The target is the large ribosomal subunit protein mL53 from Taphrinales.

Target sequence: MLLTKYLSAVSASFSPFARSSKSARLFLTLLVKETARQANPTKITTQLLPLQRFIQGSPPVASGLLKVTYKDGKVMELDCSGKPINSVVEMVNTHSKTLQLKEQTS

Starting binder: QSKAEVILRIFAEEFKNIPRILSMIEKVAKRYKKTGDEDIWIKEMEMVLIYIIKYLLKKGMSAEEVNNLIVKLVLKGDEEYEKQN

Backbone model:
């Protein structure tokens, strides 16, 4: 389902209890499991918004932001609020499938 | 159990030896039991979390250690709730 081969890094930023961060939190849980299962090392980081406000002030970040870095260097920033988890997975997979096709036709 | 009850239980167990924090969590749980209001418990627990963060930093935990602990607790709660208990 989630294709991890072409991901180099993922960063998730969220408020921990908000409804708007649910898909980002579920994606993070799925990502951890799938990187292990597929044996694809992906750097995974998290940023709790309340803690970030303490250290750096109030960042203008919506609850449930994913920053996905692919192995070709593409960076996608995705606001997951209002999106079901399967939509988030498909959006992340779109570029991965493009890279997969390029690999197969090279 | 509701998502609120799972999360509140997990945080209460983690902080059971810090009376002020445990008391704050139990107050949120008691109000949630009365109201069932999802917006109220989220707002109140966010305020409790700010107190927890301040407390842990003052006790000498690094920001990274605090971040990882809270993320661990939240994701544990999400996973337990999604399993339908």

Every structure and binding effect described here is a computer prediction, not a measurement.

## Candidate 1

Problem: The starting binder is the first reference, the design to beat. What follows from changing its L to M at position 57, A to N at 63, D to F at 78 and E to N at 82?

Solution: The modelled interaction gets weaker. Binder F78 rests against target R25 but cannot form aspartate's salt bridge, and N82 loses target L26. These losses may outweigh N63's closer contact with target I55.

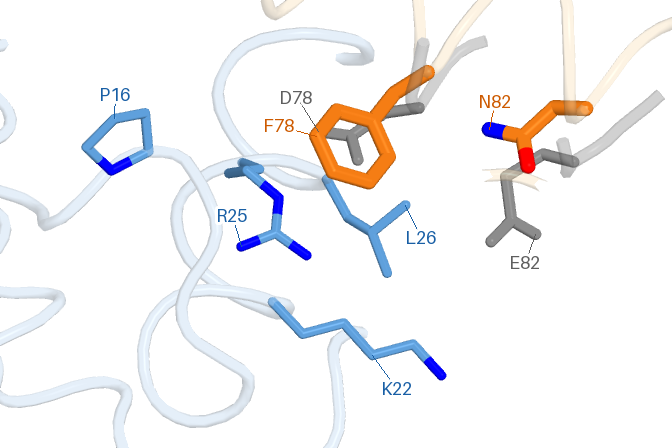
D to F at 78 and E to N at 82 near target R25 and L26, with old side chains gray, new ones orange and target residues blue. In every panel, a dashed line is a polar contact in that particular model; only those that persist from model to model count as bonds in the text.

## Candidate 2

Problem: How does the binder fare with K to F at position 3, I to M at 7, I to L at 50 and V to T at 74?

Solution: The set is computed to be favorable and becomes the reference. Replacing binder K3 removes a positive charge beside target R25, and L50 gains contact with target P50. Binder M7 and T74 retain the contacts with target F17 and P16, respectively. Reduced repulsion is a plausible contributor, though no mutation is isolated.

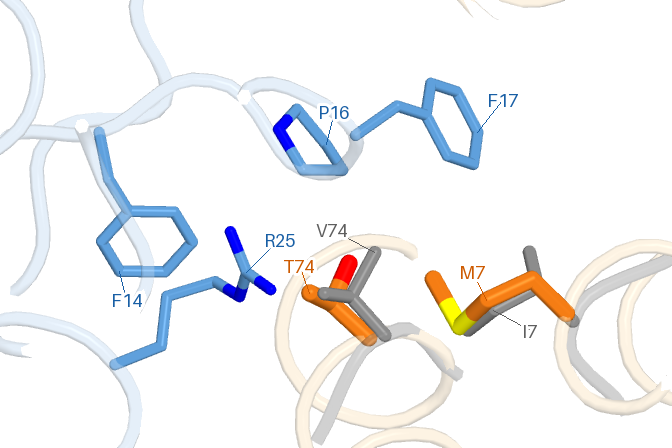
V to T at 74 and I to M at 7, beside target P16 and F17.

## Candidate 3

Problem: What comes of M to R at position 7, L to E at 49, I to A at 70 and E to L at 82?

Solution: Predicted binding weakens. Binder E49 puts a charge against nonpolar target P16, F17 and P50, probably a poor trade for leucine. Binder R7 hydrogen-bonds to the target backbone but approaches the like-charged R25, while L82 gives up a salt bridge to target K22.

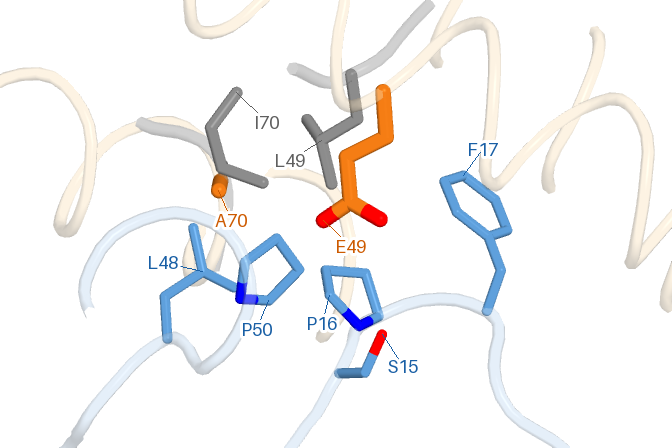
L to E at 49 and I to A at 70, with target F17, L48 and P50.

## Candidate 4

Problem: What is the effect of L to F at position 49, D to R at 78 and E to Q at 82?

Solution: It is computed to be strongly unfavorable. Salt bridges to target R25 and K22 disappear, and the binder shifts, losing N67's hydrogen bond to the target L48 backbone. The bulkier F49 now reaches target L48 and may contribute to that displacement.

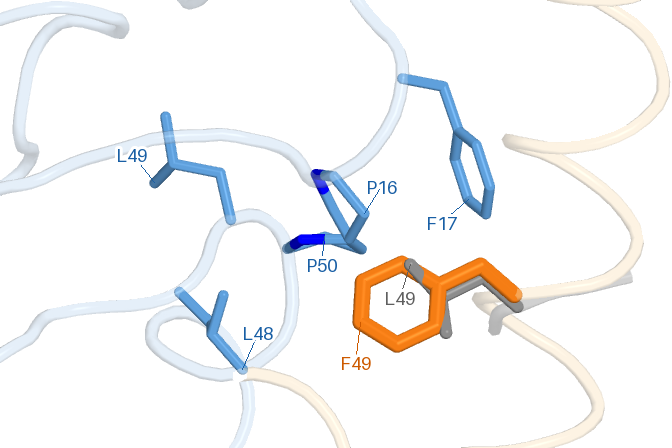
L to F at 49, among target P16, F17, L48 and P50.

## Candidate 5

Problem: What happens with F to L at position 11 and E to Y at 46?

Solution: The modelled interaction weakens. Binder L11 still meets target F17, and position 46 goes from grazing the target to lying against its P50. These contacts do not explain the decline.

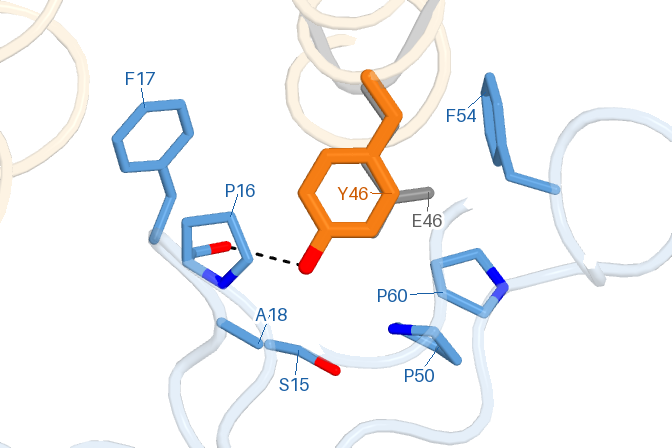
E to Y at 46 near target F17 and P50, with the old binder overlaid on the new pose.

## Candidate 6

Problem: How do M to L at position 45, E to M at 46 and L to K at 57 compare with the reference?

Solution: Together they are computed to be unfavorable. Binder L45 keeps target F17 and M46 finds new nonpolar contacts, but K57 lets go of target F54. Binder L49, L50 and I53 all lose target P50, suggesting that the rearranged packing fits less well.

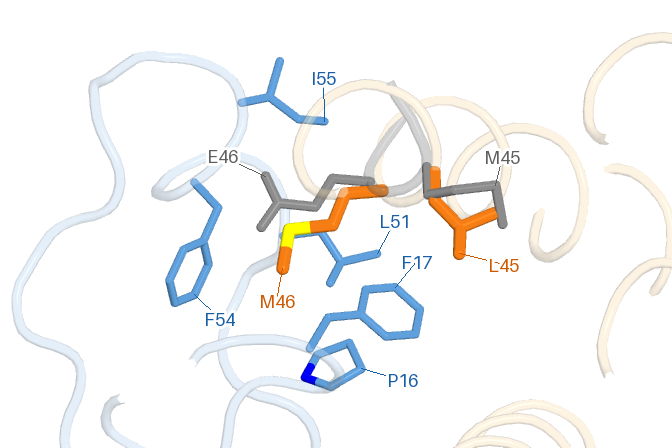
E to M at 46 and M to L at 45 near target F17 and F54, with the old binder overlaid on the new pose.

## Candidate 7

Problem: What do K to E at position 34 and E to A at 79 do?

Solution: Predicted binding is essentially unchanged, and the reference stays. Binder position 34 has no lasting target contact with either charge, and E79 only brushes target T29 and K33, so there is apparently little to lose.

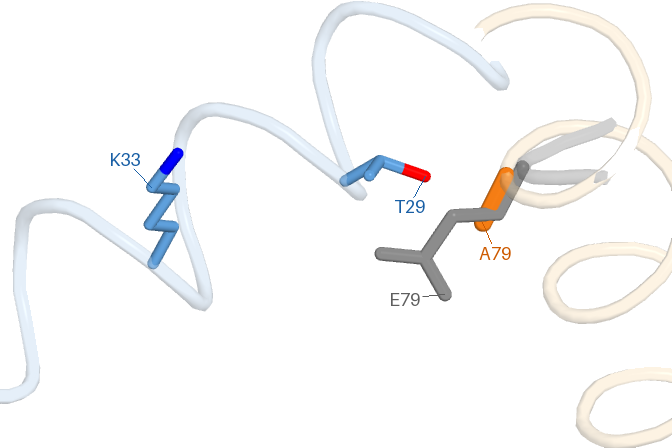
E to A at 79, beside target T29 and K33.

## Candidate 8

Problem: What results from W to F at position 41, L to M at 50, D to Y at 78 and E to R at 79?

Solution: The interaction gets weaker in the model, despite wider contacts from binder M50. Binder Y78 replaces the salt bridge to target R25 with a hydrogen bond, and F41 offers target F17 a smaller ring. Either could contribute.

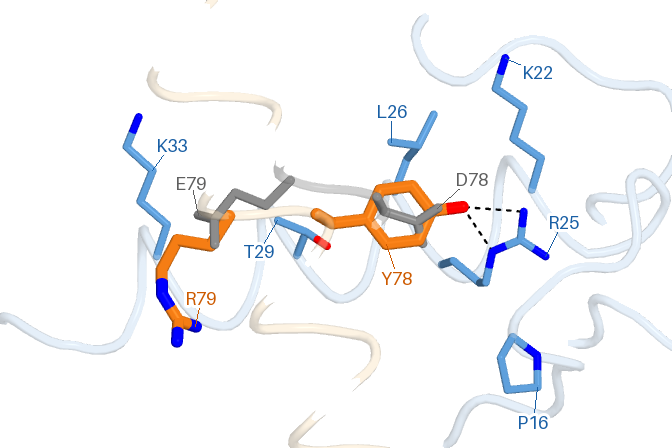
D to Y at 78 and E to R at 79, with target R25, L26 and K33.

## Candidate 9

Problem: How does the binder respond to V to A at position 71 and D to S at 78?

Solution: The pair is computed to be roughly neutral and is not kept. Binder A71 loses target F14, and the salt bridges to target R25 and K22 vanish. New contacts may compensate, as binder T74 reaches target F14 and binder F3 settles against target R25.

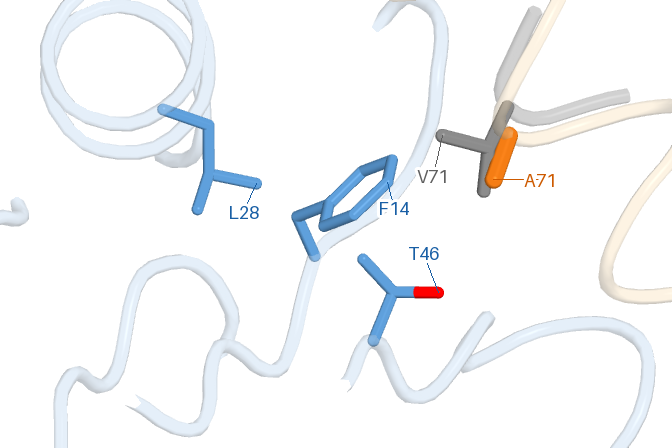
V to A at 71, near target F14 and T46.

## Candidate 10

Problem: What about L to D at position 50 with E to Y at 79?

Solution: The modelled interaction holds about level, leaving the reference in place. Binder D50 exchanges contact with target P50 for a salt bridge to target R53, while binder E82 loses its bridge to target K22. Gains and losses seem to cancel.

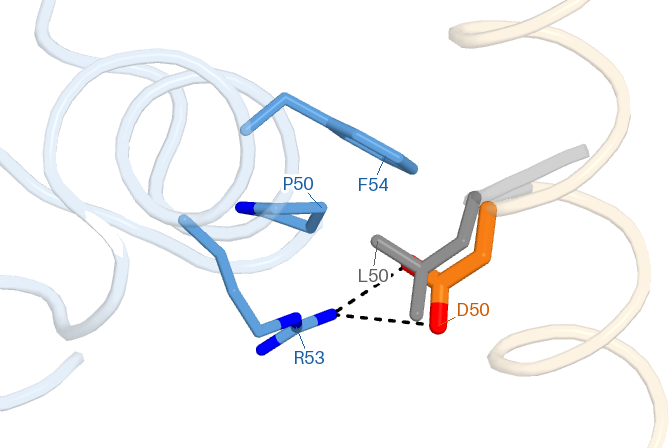
L to D at 50, with target P50, R53 and F54.

## Candidate 11

Problem: What follows from M to L at position 45, E to D at 46, N to Y at 67 and T to L at 74?

Solution: Predicted binding is much weaker, and the binder cannot be placed reliably. In the reference, binder N67 hydrogen-bonds to target T46 and the L48 backbone, while binder T74 sits against target P16. Larger side chains may not fit there, but the new contacts are unknown.

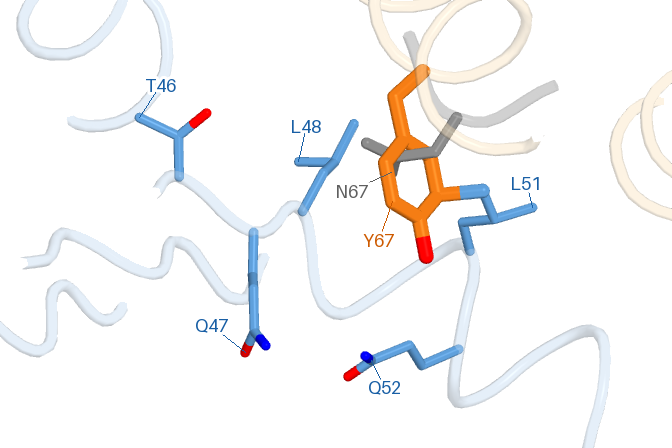
N to Y at 67, near target T46 and L48.

## Candidate 12

Problem: How do M to Y at position 7, V to I at 71, L to D at 75 and E to D at 79 fare?

Solution: They are computed to be highly unfavorable, with no trustworthy arrangement of the complex. Binder L75 ordinarily meets target L28, a nonpolar partner ill suited to aspartate. Added bulk against target F17 and F14 is another possible cause.

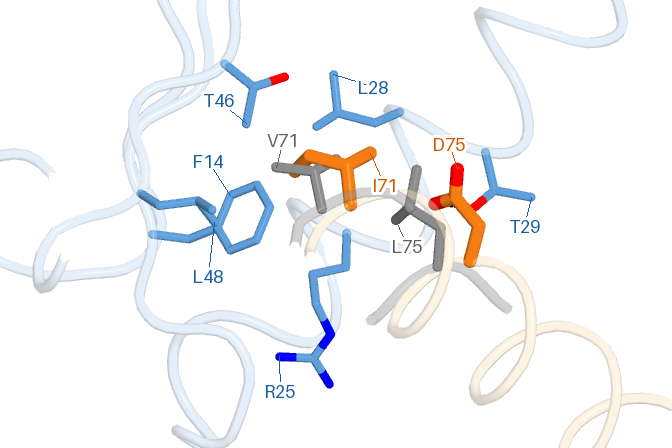
V to I at 71 and L to D at 75, with target F14, L28 and T46.

## Candidate 13

Problem: What happens with E to G at position 46, T to F at 74 and E to D at 79?

Solution: The modelled interaction gets far weaker, and the binder's placement is uncertain. Phenylalanine might crowd target P16, where threonine fits, and glycine might loosen the binder's third helix. No dependable contacts are available to test either idea.

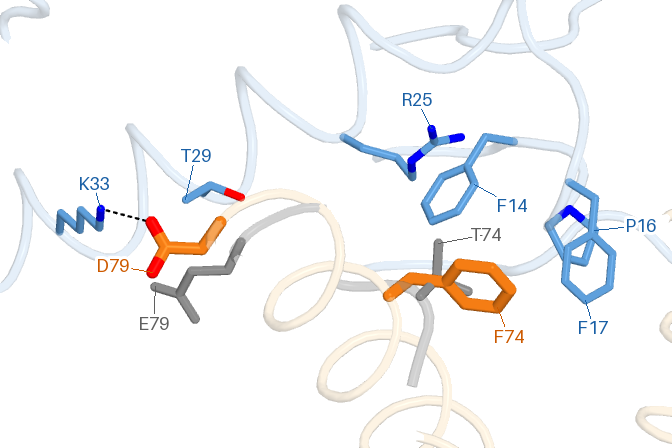
T to F at 74 and E to D at 79, with target P16, R25 and T29.

## Candidate 14

Problem: What comes of A to P at position 63, D to T at 78 and E to A at 79?

Solution: The modelled interaction gets stronger, making this candidate the reference. Binder T78 gives up the salt bridge but nestles against target R25, L26 and T29, and binder P63 engages target I55. Closer packing may repay the lost charge pairing, although the mutations are only tested together.

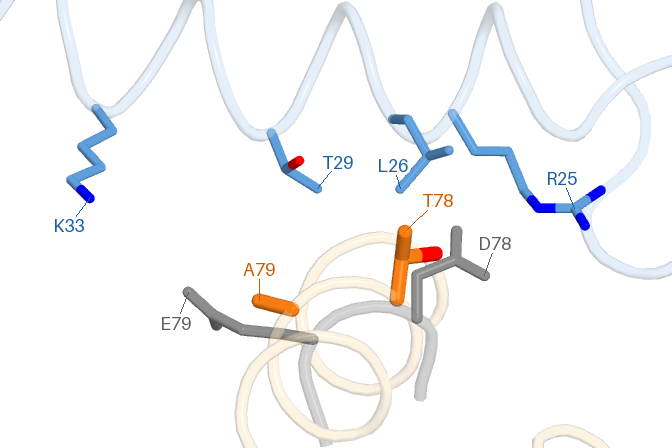
D to T at 78 and E to A at 79, beside target R25, L26 and T29.

## Candidate 15

Problem: What is the effect of N to H at position 67 and Y to H at 81?

Solution: The pair is computed to be favorable and is carried into the reference. Binder H67 keeps the hydrogen bond to target T46, adds one to its backbone and lays its ring against target T46 and L48. Binder position 81 has no stable target contact before or after, though an indirect contribution remains possible.

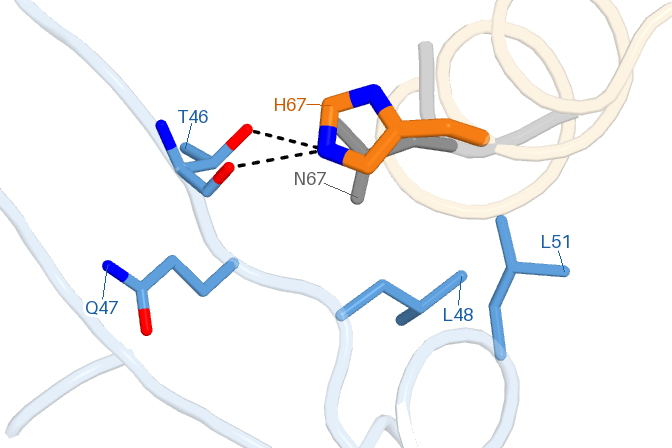
N to H at 67, near target T46 and L48.

## Candidate 16

Problem: How does the binder fare with F to D at position 3, F to M at 11 and D to A at 39?

Solution: Predicted binding declines. Binder D3 trades packing against target R25 for a salt bridge to target K22, and binder E38 takes over D39's bridge to target R19. Binder M11 loses target F17, and contacts with target P16 and P50 thin out, so lost packing is a likely cost.

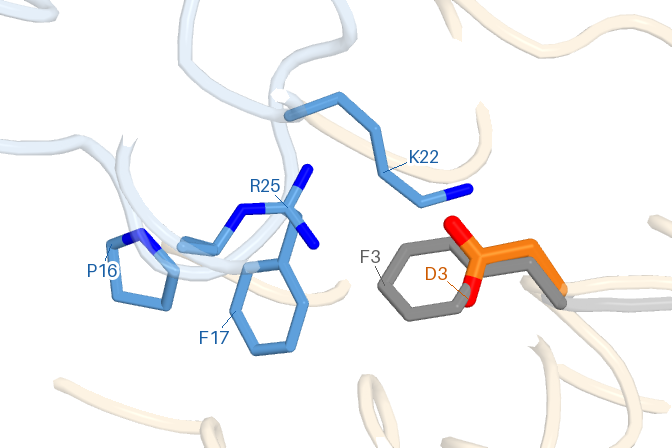
F to D at 3, with target K22 and R25.

## Candidate 17

Problem: What results from F to E at position 3, T to I at 74 and T to A at 78?

Solution: The combination is computed to be very unfavorable, even though binder E3 forms a salt bridge with target R25. Binder A78 loses target R25 and T29, and the larger I74 exchanges target F14 for L48. The threonines appear to suit this surface better.

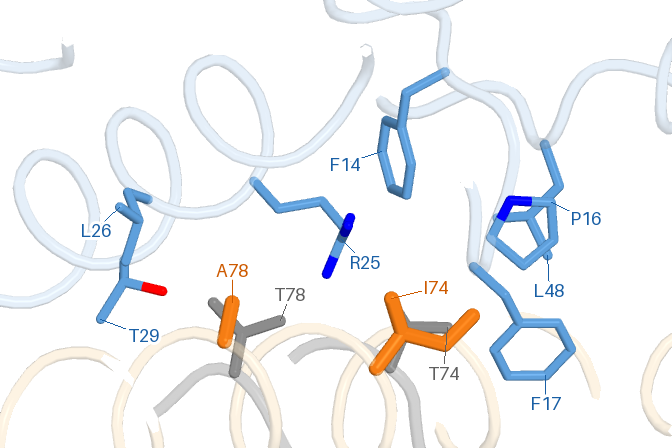
T to I at 74 and T to A at 78, among target F14, P16, R25 and L26.

## Candidate 18

Problem: What do E to R at position 38, D to P at 39 and L to K at 75 do?

Solution: The modelled interaction weakens sharply. Target R19 loses its salt bridge with binder D39 and faces the positive R38 instead, while binder K75 abandons target L28. Repulsion and lost hydrophobic contact probably combine.

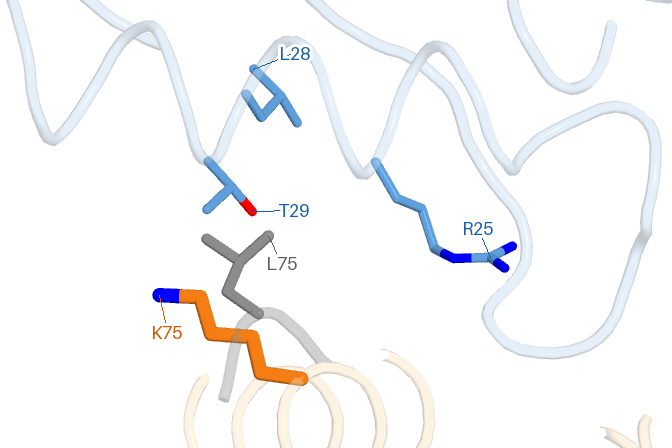
L to K at 75, near target R25, L28 and T29.

## What the target wants

Candidate 15 is the best design overall, and its predicted interaction is far stronger than the starting binder's. It combines the mutations of candidates 2, 14 and 15.

Final binder: QSFAEVMLRIFAEEFKNIPRILSMIEKVAKRYKKTGDEDIWIKEMEMVLLYIIKYLLKKGMSPEEVHNLIVKLTLKGTAEHEKQN

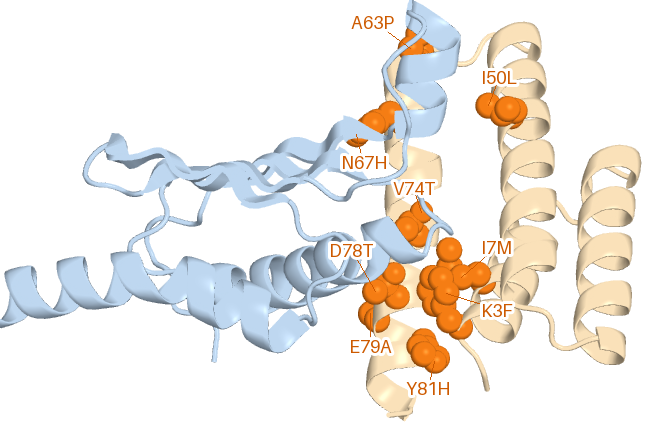
The final complex, with the target pale blue, the binder pale orange and side chains that differ from the start as orange spheres.

The predictions favor a largely hydrophobic interface. Binder M7, F11, W41, I42, M45 and L49 surround target F17, while binder I53, L57, P63 and V66 cover the target patch of P50, L51, F54 and I55. Polar contacts complete it: an acid at binder position 39 pairs with target R19, and histidine at 67 both hydrogen-bonds to and packs against target T46.

Around the target helix bearing R25, the predictions favor phenylalanine at binder position 3, compact threonines at 74 and 78, and leucine at 75. They disfavor charges at 3, 49, 57 and 75, larger side chains at 49, 74 and 78, and a positive charge facing target R19. Because every candidate carries multiple mutations, each of these preferences remains an inference.